# Side-chain changes in a nanobody against a Crp/Fnr family regulator

The target is a Crp/Fnr family transcriptional regulator from Chitinophagaceae. The site lies in its N-terminal portion, where strands, loops and helical segments present hydrophobic side chains among charged ones.

Target sequence: MNNDKDYIKTLLSEHFPFFDNTVKDFICEHGIAEEIKAGTLILRSGKHLKYITLVADGEMKVYREGEDEGEIFLYYLEPGNACAFSLVCASKREISKVMIKAQKDSTIILVPVQAMETLMRSNKSWYRFVVETYRYRFDDLLSAFDSVVFKKLDERLEEYLQTQWQKNDGRPLELTHQQIADDLHSTREVISRLLKKMEQKGMLTIQRNAITMH

Starting binder, a 126-residue nanobody (VHH): AVQLQASGGGFVQPGGSLRLSCAASGFTFSLRVMGWFRQAPGKEREFVSAIDSDGDTTYYADSVKGRFTISRDNSKNTVYLQMNSLRAEDTATYYCARISPALVDDLDSLGVVSVWGQGTQVTVSS

Computed backbone of the complex, before any changes:
């Protein structure tokens, strides 16, 4: 008796309850379950994507390699998730742009990417899962974009304040937070938050009508 | 029960050939990456060759490239290793292995193996 299908069915019922029985049966027939030890690298950047990766237990880290030896963390995969980068059409013969490493001992279900077209065409629960997976990653991207904007703005704010300080011969700057926000195409609330952060670092002192640079 | 039974080992003179076979049962063979590892006396087990589930992609250790050929027959649930131009340093116990398809890019690690078969001895001597 082959217990692999029963094991996959149990994992899907527990962690992917939103799949209908047709999808679950298809995955049981065509997929495989793998036990992965913590620290194991599952996917390397630059390699062809051959499998859709579903996380049934444990946790996976998704990241990119930086050119200067760094890791650029993207997100974690929890049970009930798929790696969005593995949700590909087989006809494109996609290569990976990310690395995936197990953070914990994990169980994954691998489905050949060749199955993607059939599942998308025939199964509402599958295509909803795919669309929602991409939607969540897009929301993550929007959040990351907002964070990058704030980091760029703090560099612009620092440069702006130094320029104003030099123009004012090192005397306290009589600028309102709204005036600074207008000049930097931001909001008063964002500028106030950034100025407070700079004050906490000892870079300036905020007074009611003045900013003193240090 | 998952089983991998290797056969075809034996004694051969340098320059000779052997063909190893590994019969698999208890899992869906046509969906799995299969491979061969070997262990010489007093040494650690090392990667020899691997083959993807459809047979289109093969991998070889540098020490065996051009001399060994891996193949599979999914209708018989069997993977083969044709070993030509054998040398004394090929003397080892050869193990059939089921390799995780997610890990095929890290074949120098024994952690890629999900199931080990029994070994078959290959001895190359004058």
């Amino acid at each position: 008796m082959n217990n692999d299908k029963d094991y996959i069915k149990t994992l899907l019922s527990e962690h992917f309850p939103f799949f209908d029985n047709t999808v679950k049966d298809f995955i049981c027939e065509h997929g495989i379950a793998e036990e992965i030890k913590a620290g194991t690298l599952i996917l390397r950047s630059g390699k062809h994507l051959k499998y859709i990766t579903l996380v049934a237990d444990g946790e996976m880290k998704v990241y990119r390699e930086g050119e200067d030896e760094g890791e650029i963390f993207l997100y974690y995969l929890e049970p009930g998730n798929a790696c969005a980068f593995s949700l590909v059409c087989a006809s494109k013969r996609e290569i990976s742009k990310v690395m995936i490493k197990a953070q914990k001992d994990s169980t994954i279900i691998l489905v050949p990417v060749q199955a993607m077209e059939t599942l998308m065409r025939s199964n509402k629960s599958w295509y909803r899962f795919v669309v929602e997976t991409y939607r969540y990653r897009f929301d993550d991207l929007l959040s990351a974009f907002d964070s990058v904007v704030f980091k760029k703005l703090d560099e612009r704010l620092e440069e702006y304040l130094q320029t104003q300080w030099q123009k004012n011969d090192g005397r306290p700057l009589e600028l309102t937070h709204q005036q600074i926000a207008d000049d930097l195409h931001s909001t008063r609330e964002v500028i106030s938050r950034l100025l407070k952060k700079m004050e906490q670092k000892g870079m300036l002192t905020i007074q009611r009508n003045a900013i003193t640079m240090h | 029960a998952v089983q991998l039974q290797a056969s075809g080992g034996g004694f051969v003179q340098p320059g000779g050939s052997l063909r190893l076979s590994c019969a698999a049962s208890g899992f869906t063979f046509s969906l799995r990456v299969m491979g061969w590892f070997r262990q010489a006396p007093g040494k650690e087990r090392e990667f020899v060759s691997a083959i993807d589930s459809d047979g289109d992609t093969t991998y070889y250790a540098d020490s065996v490239k051009g001399r060994f050929t891996i193949s599979r027959d999914n209708s018989k649930n069997t993977v083969y290793l044709q070993m030509n131009s054998l040398r004394a340093e090929d003397t080892a116990t050869y193990y059939c292995a089921r390799i995780s398809p997610a890990l095929v890019d890290d074949l120098d690690s024994l952690g890629v193996v999900s199931v080990w078969g029994q070994g078959t001895q290959v001895t190359v001597s004058s």

Numbering is sequential along each chain and follows no antibody scheme. All structures and outcomes here are computed, and none has been measured in a laboratory. Each round changes the best binder so far, called the reference, and is compared with it.

## 1. Leu31 to Ser

With Leu31 changed to Ser in CDR1, the nanobody is predicted to bind more weakly. The leucine rests against target His30 and Ile32, whereas the variant cannot be placed reliably on the target. A small, polar serine probably covers this surface less well, and Leu31 stays.

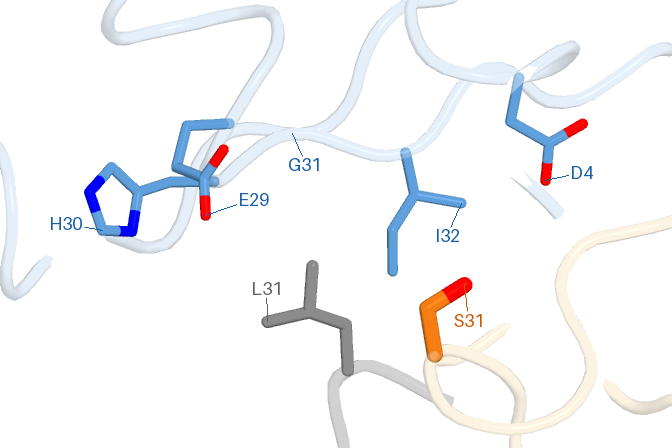
Binder Leu31 to Ser, with the old side chain in gray, the new one in orange and target residues, including His30 and Ile32, in blue. Here and below, any dashes link polar atoms that lie close in one sampled model; a bond that most other predictions lack is treated as absent in the text.

## 2. Phe27 to Asn and Asp52 to Glu

Combining Phe27 to Asn in CDR1 with Asp52 to Glu in CDR2 is predicted to be deleterious. In the reference, Phe27 grazes target Asn2 and Asp4, and Asp52 forms a salt bridge with target Lys50. One change removes an aromatic ring and the other lengthens an acid, but their effects cannot be separated, and the variant's placement is uncertain. The pair is set aside.

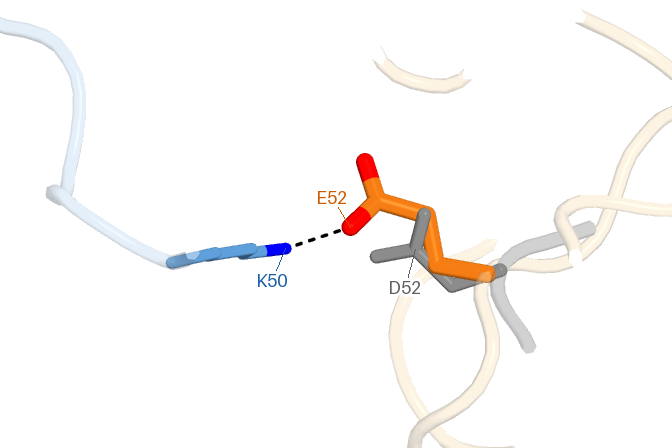
Binder Asp52 to Glu beside target Lys50.

## 3. Ser100 to Tyr

Ser100 to Tyr, in CDR3, is predicted to be damaging. The serine hydrogen-bonds to target Glu34, and no dependable complex emerges with tyrosine. Although tyrosine also has a hydroxyl, its bulky ring may hold that group too far out to serve the same role. The reference stands.

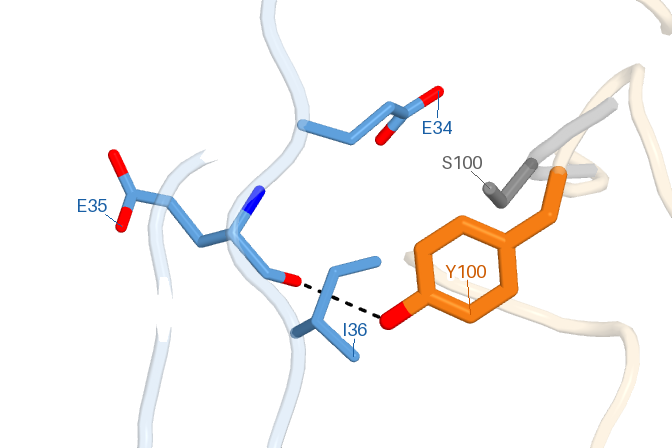
Binder Ser100 to Tyr near target Glu34, Glu35 and Ile36.

## 4. Phe27 to Leu and Ser100 to Asp

The variant carrying Phe27 to Leu and Ser100 to Asp is predicted to bind much more weakly, and its contacts cannot be assigned. Aspartate would replace the hydrogen-bond donor facing target Glu34 with a like charge, while leucine removes the ring near target Asn2 and Asp4. Repulsion is plausible, but either change could be responsible, and neither is kept.

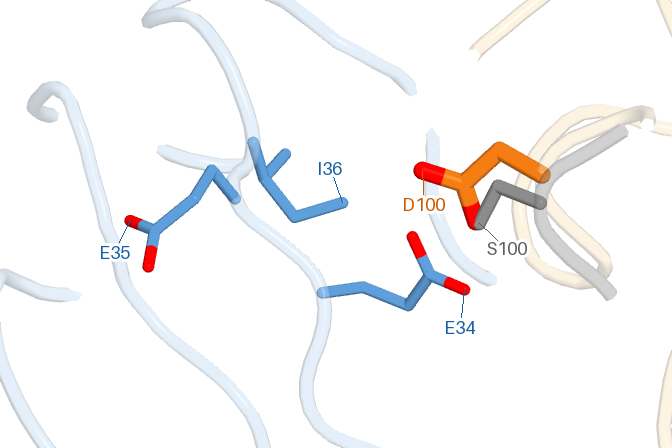
Binder Ser100 to Asp near target Glu34, Glu35 and Ile36.

## 5. Ser100 to Asn

Ser100 to Asn is predicted to be beneficial and enters the reference. Asparagine lies against target Glu34, where serine makes a hydrogen bond. Hydrogen bonds appear elsewhere, from binder Arg32 to the backbone of target Ala33 and from binder Tyr59 to target Lys50. A neutral amide of modest size may therefore help by adjusting how the whole nanobody sits.

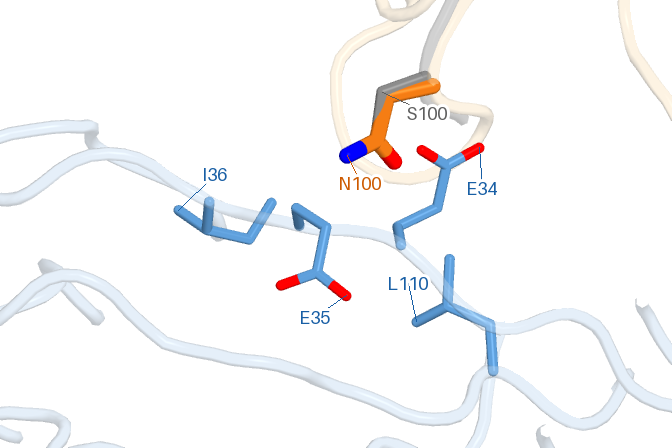
Binder Ser100 to Asn with target Glu34, Glu35, Ile36 and Leu110.

## 6. Arg98 to Lys

Changing Arg98 to Lys at the base of CDR3 is predicted to be highly damaging. Contacts do not explain this, since the arginine has no persistent partner on the target and the variant has no reliable placement. Its guanidinium group may support the loop in a way that charge alone cannot. Arg98 is retained.

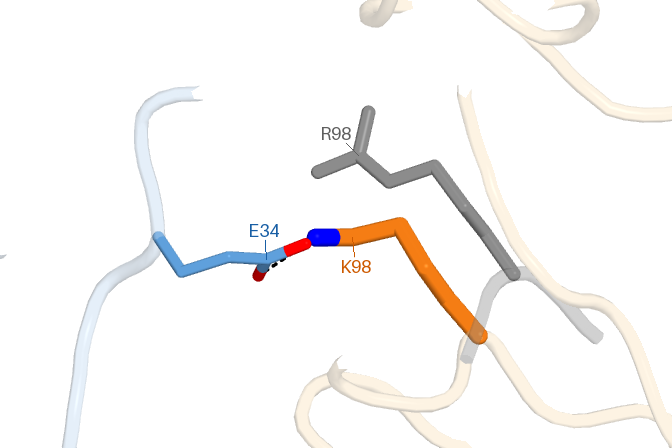
Binder Arg98 to Lys, shown with target Glu34.

## 7. Leu31 to Gly

Leu31 to Gly gives a nanobody that is predicted to bind far more weakly, and the change is dropped. The modelled complex is uncertain, but glycine has no side chain to lay against target His30 and Ile32. It may also make CDR1 more flexible.

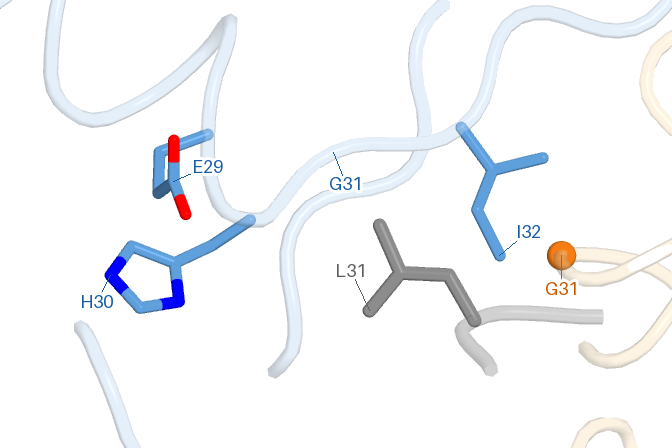
Binder Leu31 to Gly beside target Glu29, His30, Gly31 and Ile32.

## 8. Leu31 to Arg

A change of Leu31 to Arg is predicted to be deleterious, so leucine remains. No trustworthy arrangement shows what arginine would touch. Together with serine and glycine, it suggests that the surface at target His30 and Ile32 prefers nonpolar bulk, which a long, charged side chain supplies poorly.

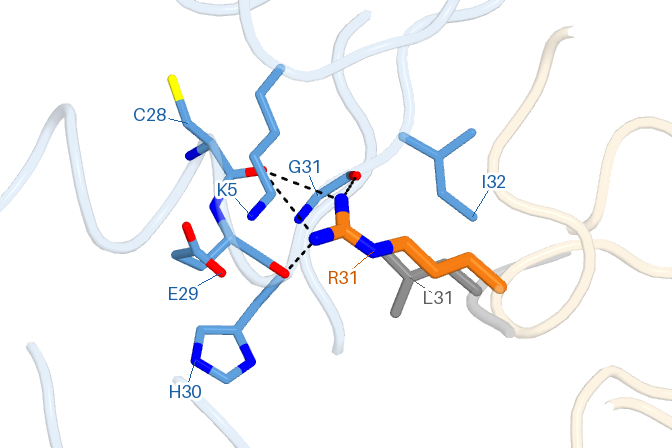
Binder Leu31 to Arg with target residues including Lys5, Glu29, His30 and Ile32.

## 9. Asp106 to Tyr

After Asp106 is changed to Tyr in CDR3, the binder is predicted to bind more weakly. In the starting complex, the aspartate forms a salt bridge with target Arg44. The variant's contacts are unresolved, but a neutral ring cannot reproduce that charge pair, which is a likely cost. Asp106 stays.

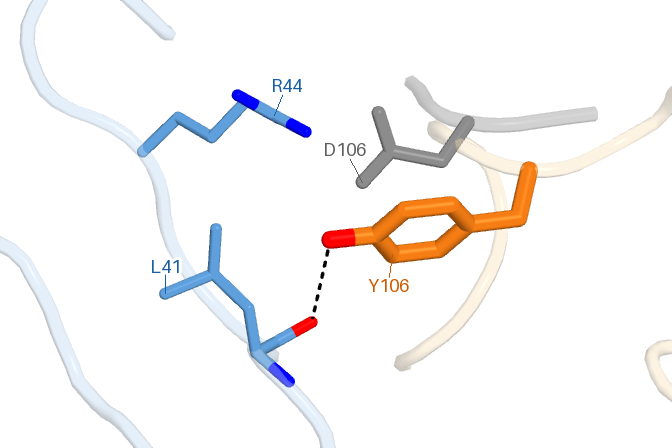
Binder Asp106 to Tyr near target Leu41 and Arg44.

## 10. Ser114 to Tyr

Ser114 to Tyr, near the end of CDR3, is predicted to be strongly deleterious and is not adopted. The serine only brushes target Glu34, and the variant finds no convincing position on the target. So light a contact hardly accounts for the effect; the large ring may instead crowd the interface or the loop's base.

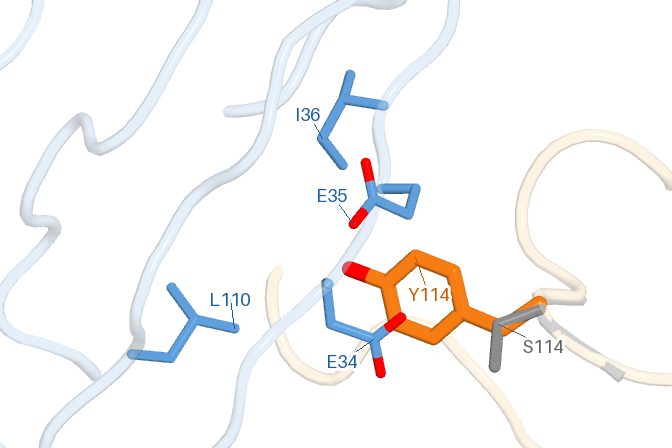
Binder Ser114 to Tyr, laid onto the reference pose, with target Glu34, Glu35, Ile36 and Leu110.

## 11. Asp52 to Glu and Ala102 to Leu

With Asp52 to Glu in CDR2 and Ala102 to Leu in CDR3, the nanobody is predicted to bind much more tightly, and both changes are carried forward. Asp52 has no stable contact in the outgoing reference, whereas the longer glutamate forms a salt bridge with target Lys50. Ala102 touches target Leu110, and leucine reaches Ile42 as well. Binder Asp105 gains a salt bridge with target Lys47, while binder Tyr59 loses its hydrogen bond to Lys50.

Better charge pairing and fuller hydrophobic packing could both contribute, and neither is tested alone. Glu52 also occurs in round 2, hinting that the loss there comes from Phe27 to Asn, although the references differ.

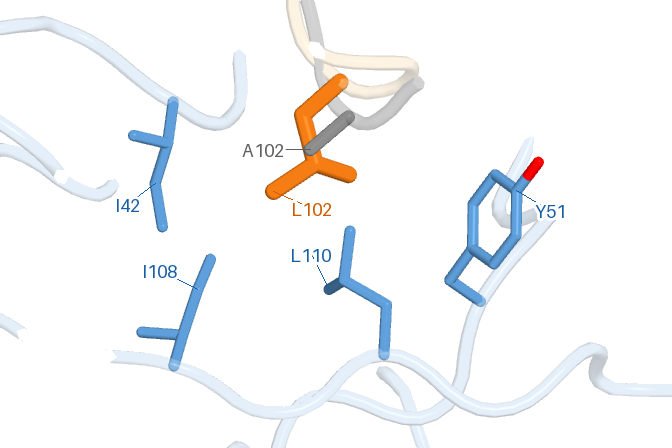
Binder Ala102 to Leu among target Ile42, Tyr51, Ile108 and Leu110.

## 12. Phe27 to Lys

Phe27 to Lys is predicted to be severely damaging. Phenylalanine lightly touches target Asp4, and lysine makes similarly faint contact with Asn2, but the backbone of neighboring binder Thr28 loses its hydrogen bond to Asp4. The ring probably matters by holding CDR1 in shape, consistent with rounds 2 and 4, and it is kept.

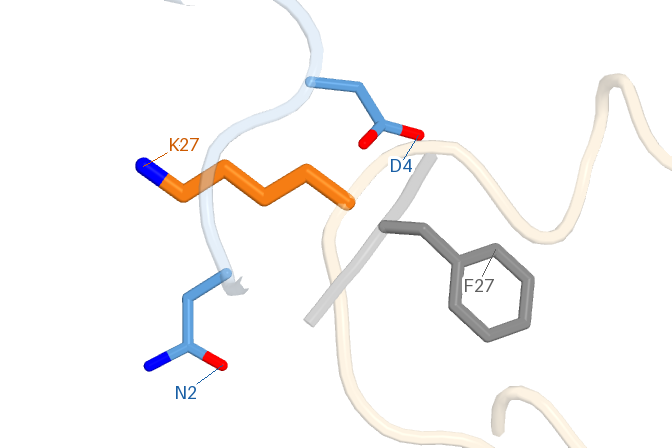
Binder Phe27 to Lys near target Asn2 and Asp4.

## 13. Ile99 to Leu and Pro101 to Arg

Together, Ile99 to Leu and Pro101 to Arg in CDR3 are predicted to be highly deleterious. Either residue at position 99 merely skims target Glu34. Pro101 nestles against target Ile32, Glu34, Tyr51 and Leu110; arginine keeps the packing with Ile32 and Tyr51, and hydrogen-bonds to Tyr51 and, through its backbone, to Glu34.

The backbone of binder Thr28 gains a bond to target Asn2, but binder Glu52, Asp105 and Asp106 lose contacts with target Lys50, Lys47 and Arg44, respectively. A large cation may disturb these pairings, though a role for Leu99 cannot be excluded. The reference is unchanged.

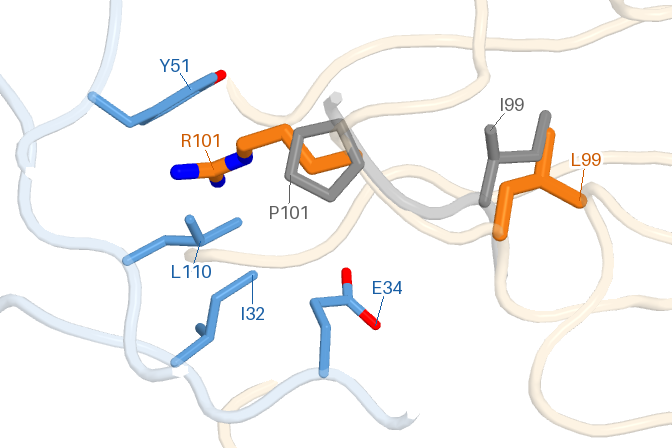
Binder Pro101 to Arg and Ile99 to Leu with target Ile32, Glu34, Tyr51 and Leu110.

## 14. Pro101 to Val

Pro101 to Val is predicted to be advantageous, and the variant becomes the reference. Valine retains contact with target Ile32, Glu34 and Tyr51 and gives up Leu110. Its backbone NH, which proline lacks, can donate the new hydrogen bond to Glu34. Binder Asn100 also gains a hydrogen bond to Glu34, while binder Asp105 loses its packing against target Lys47. Since Arg101 makes the backbone bond too, the benefit probably depends on pairing it with a compact, nonpolar side chain.

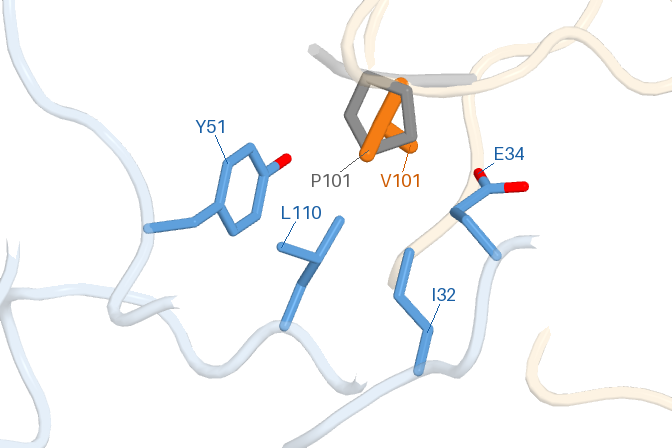
Binder Pro101 to Val with target Ile32, Glu34, Tyr51 and Leu110.

## 15. Leu31 to Thr

The Leu31 to Thr variant is predicted to bind more weakly and is not kept. Leucine spans target His30, Gly31 and Ile32, whereas threonine reaches only Ile32. As the other replacements here suggest, this surface seems to need both the reach and the hydrophobicity of leucine.

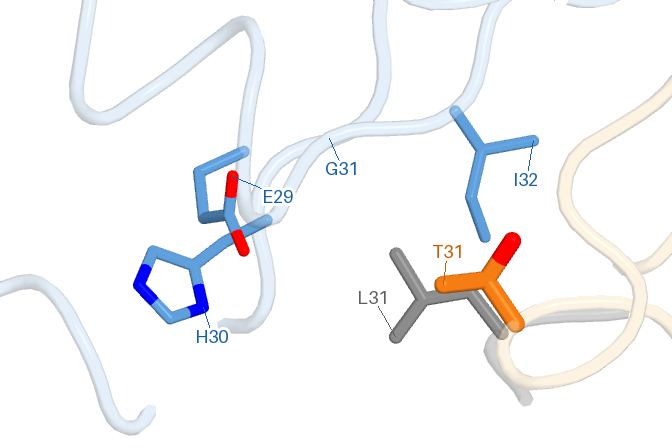
Binder Leu31 to Thr beside target Glu29, His30, Gly31 and Ile32.

## The resulting design and the target's preferences

The best design overall is that of round 14, which is predicted to bind much more tightly than the start. It carries Asp52 to Glu, Ser100 to Asn, Pro101 to Val and Ala102 to Leu.

Final sequence: AVQLQASGGGFVQPGGSLRLSCAASGFTFSLRVMGWFRQAPGKEREFVSAIESDGDTTYYADSVKGRFTISRDNSKNTVYLQMNSLRAEDTATYYCARINVLLVDDLDSLGVVSVWGQGTQVTVSS

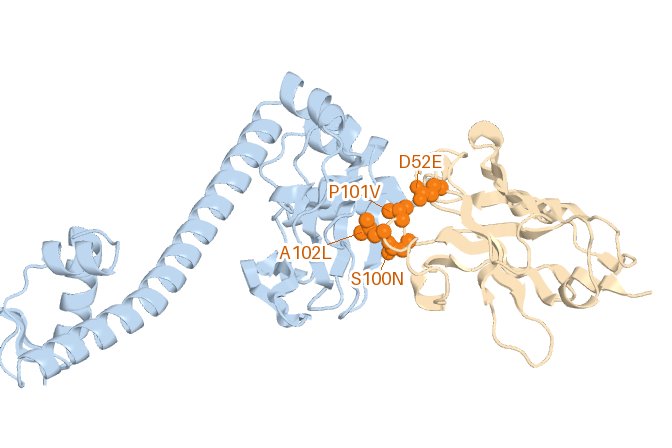
The whole final complex, with the target in pale blue, the binder in pale orange and side chains that differ from the start as orange spheres.

The predictions favor aliphatic side chains over the target's hydrophobic surface: binder Leu31 on target His30 through Ile32, Val101 on Ile32 and Tyr51, and Leu102 on Ile42, Tyr51 and Leu110. Around target Glu34 they favor hydrogen-bond donors, supplied by binder Asn100 and the Val101 backbone, alongside a salt bridge from Arg32. The target's basic residues are matched by acids, with binder Glu52 facing Lys50, Asp105 facing Arg44 and Lys47, and Asp106 facing Arg44.

They also favor keeping binder Phe27, Arg98 and a small Ser114, even though these have little or no contact with the target. They disfavor small or charged residues at position 31 and tyrosine at 100, 106 or 114. An acid at 100 and arginine at 101 also look best avoided, although that evidence comes only from paired changes.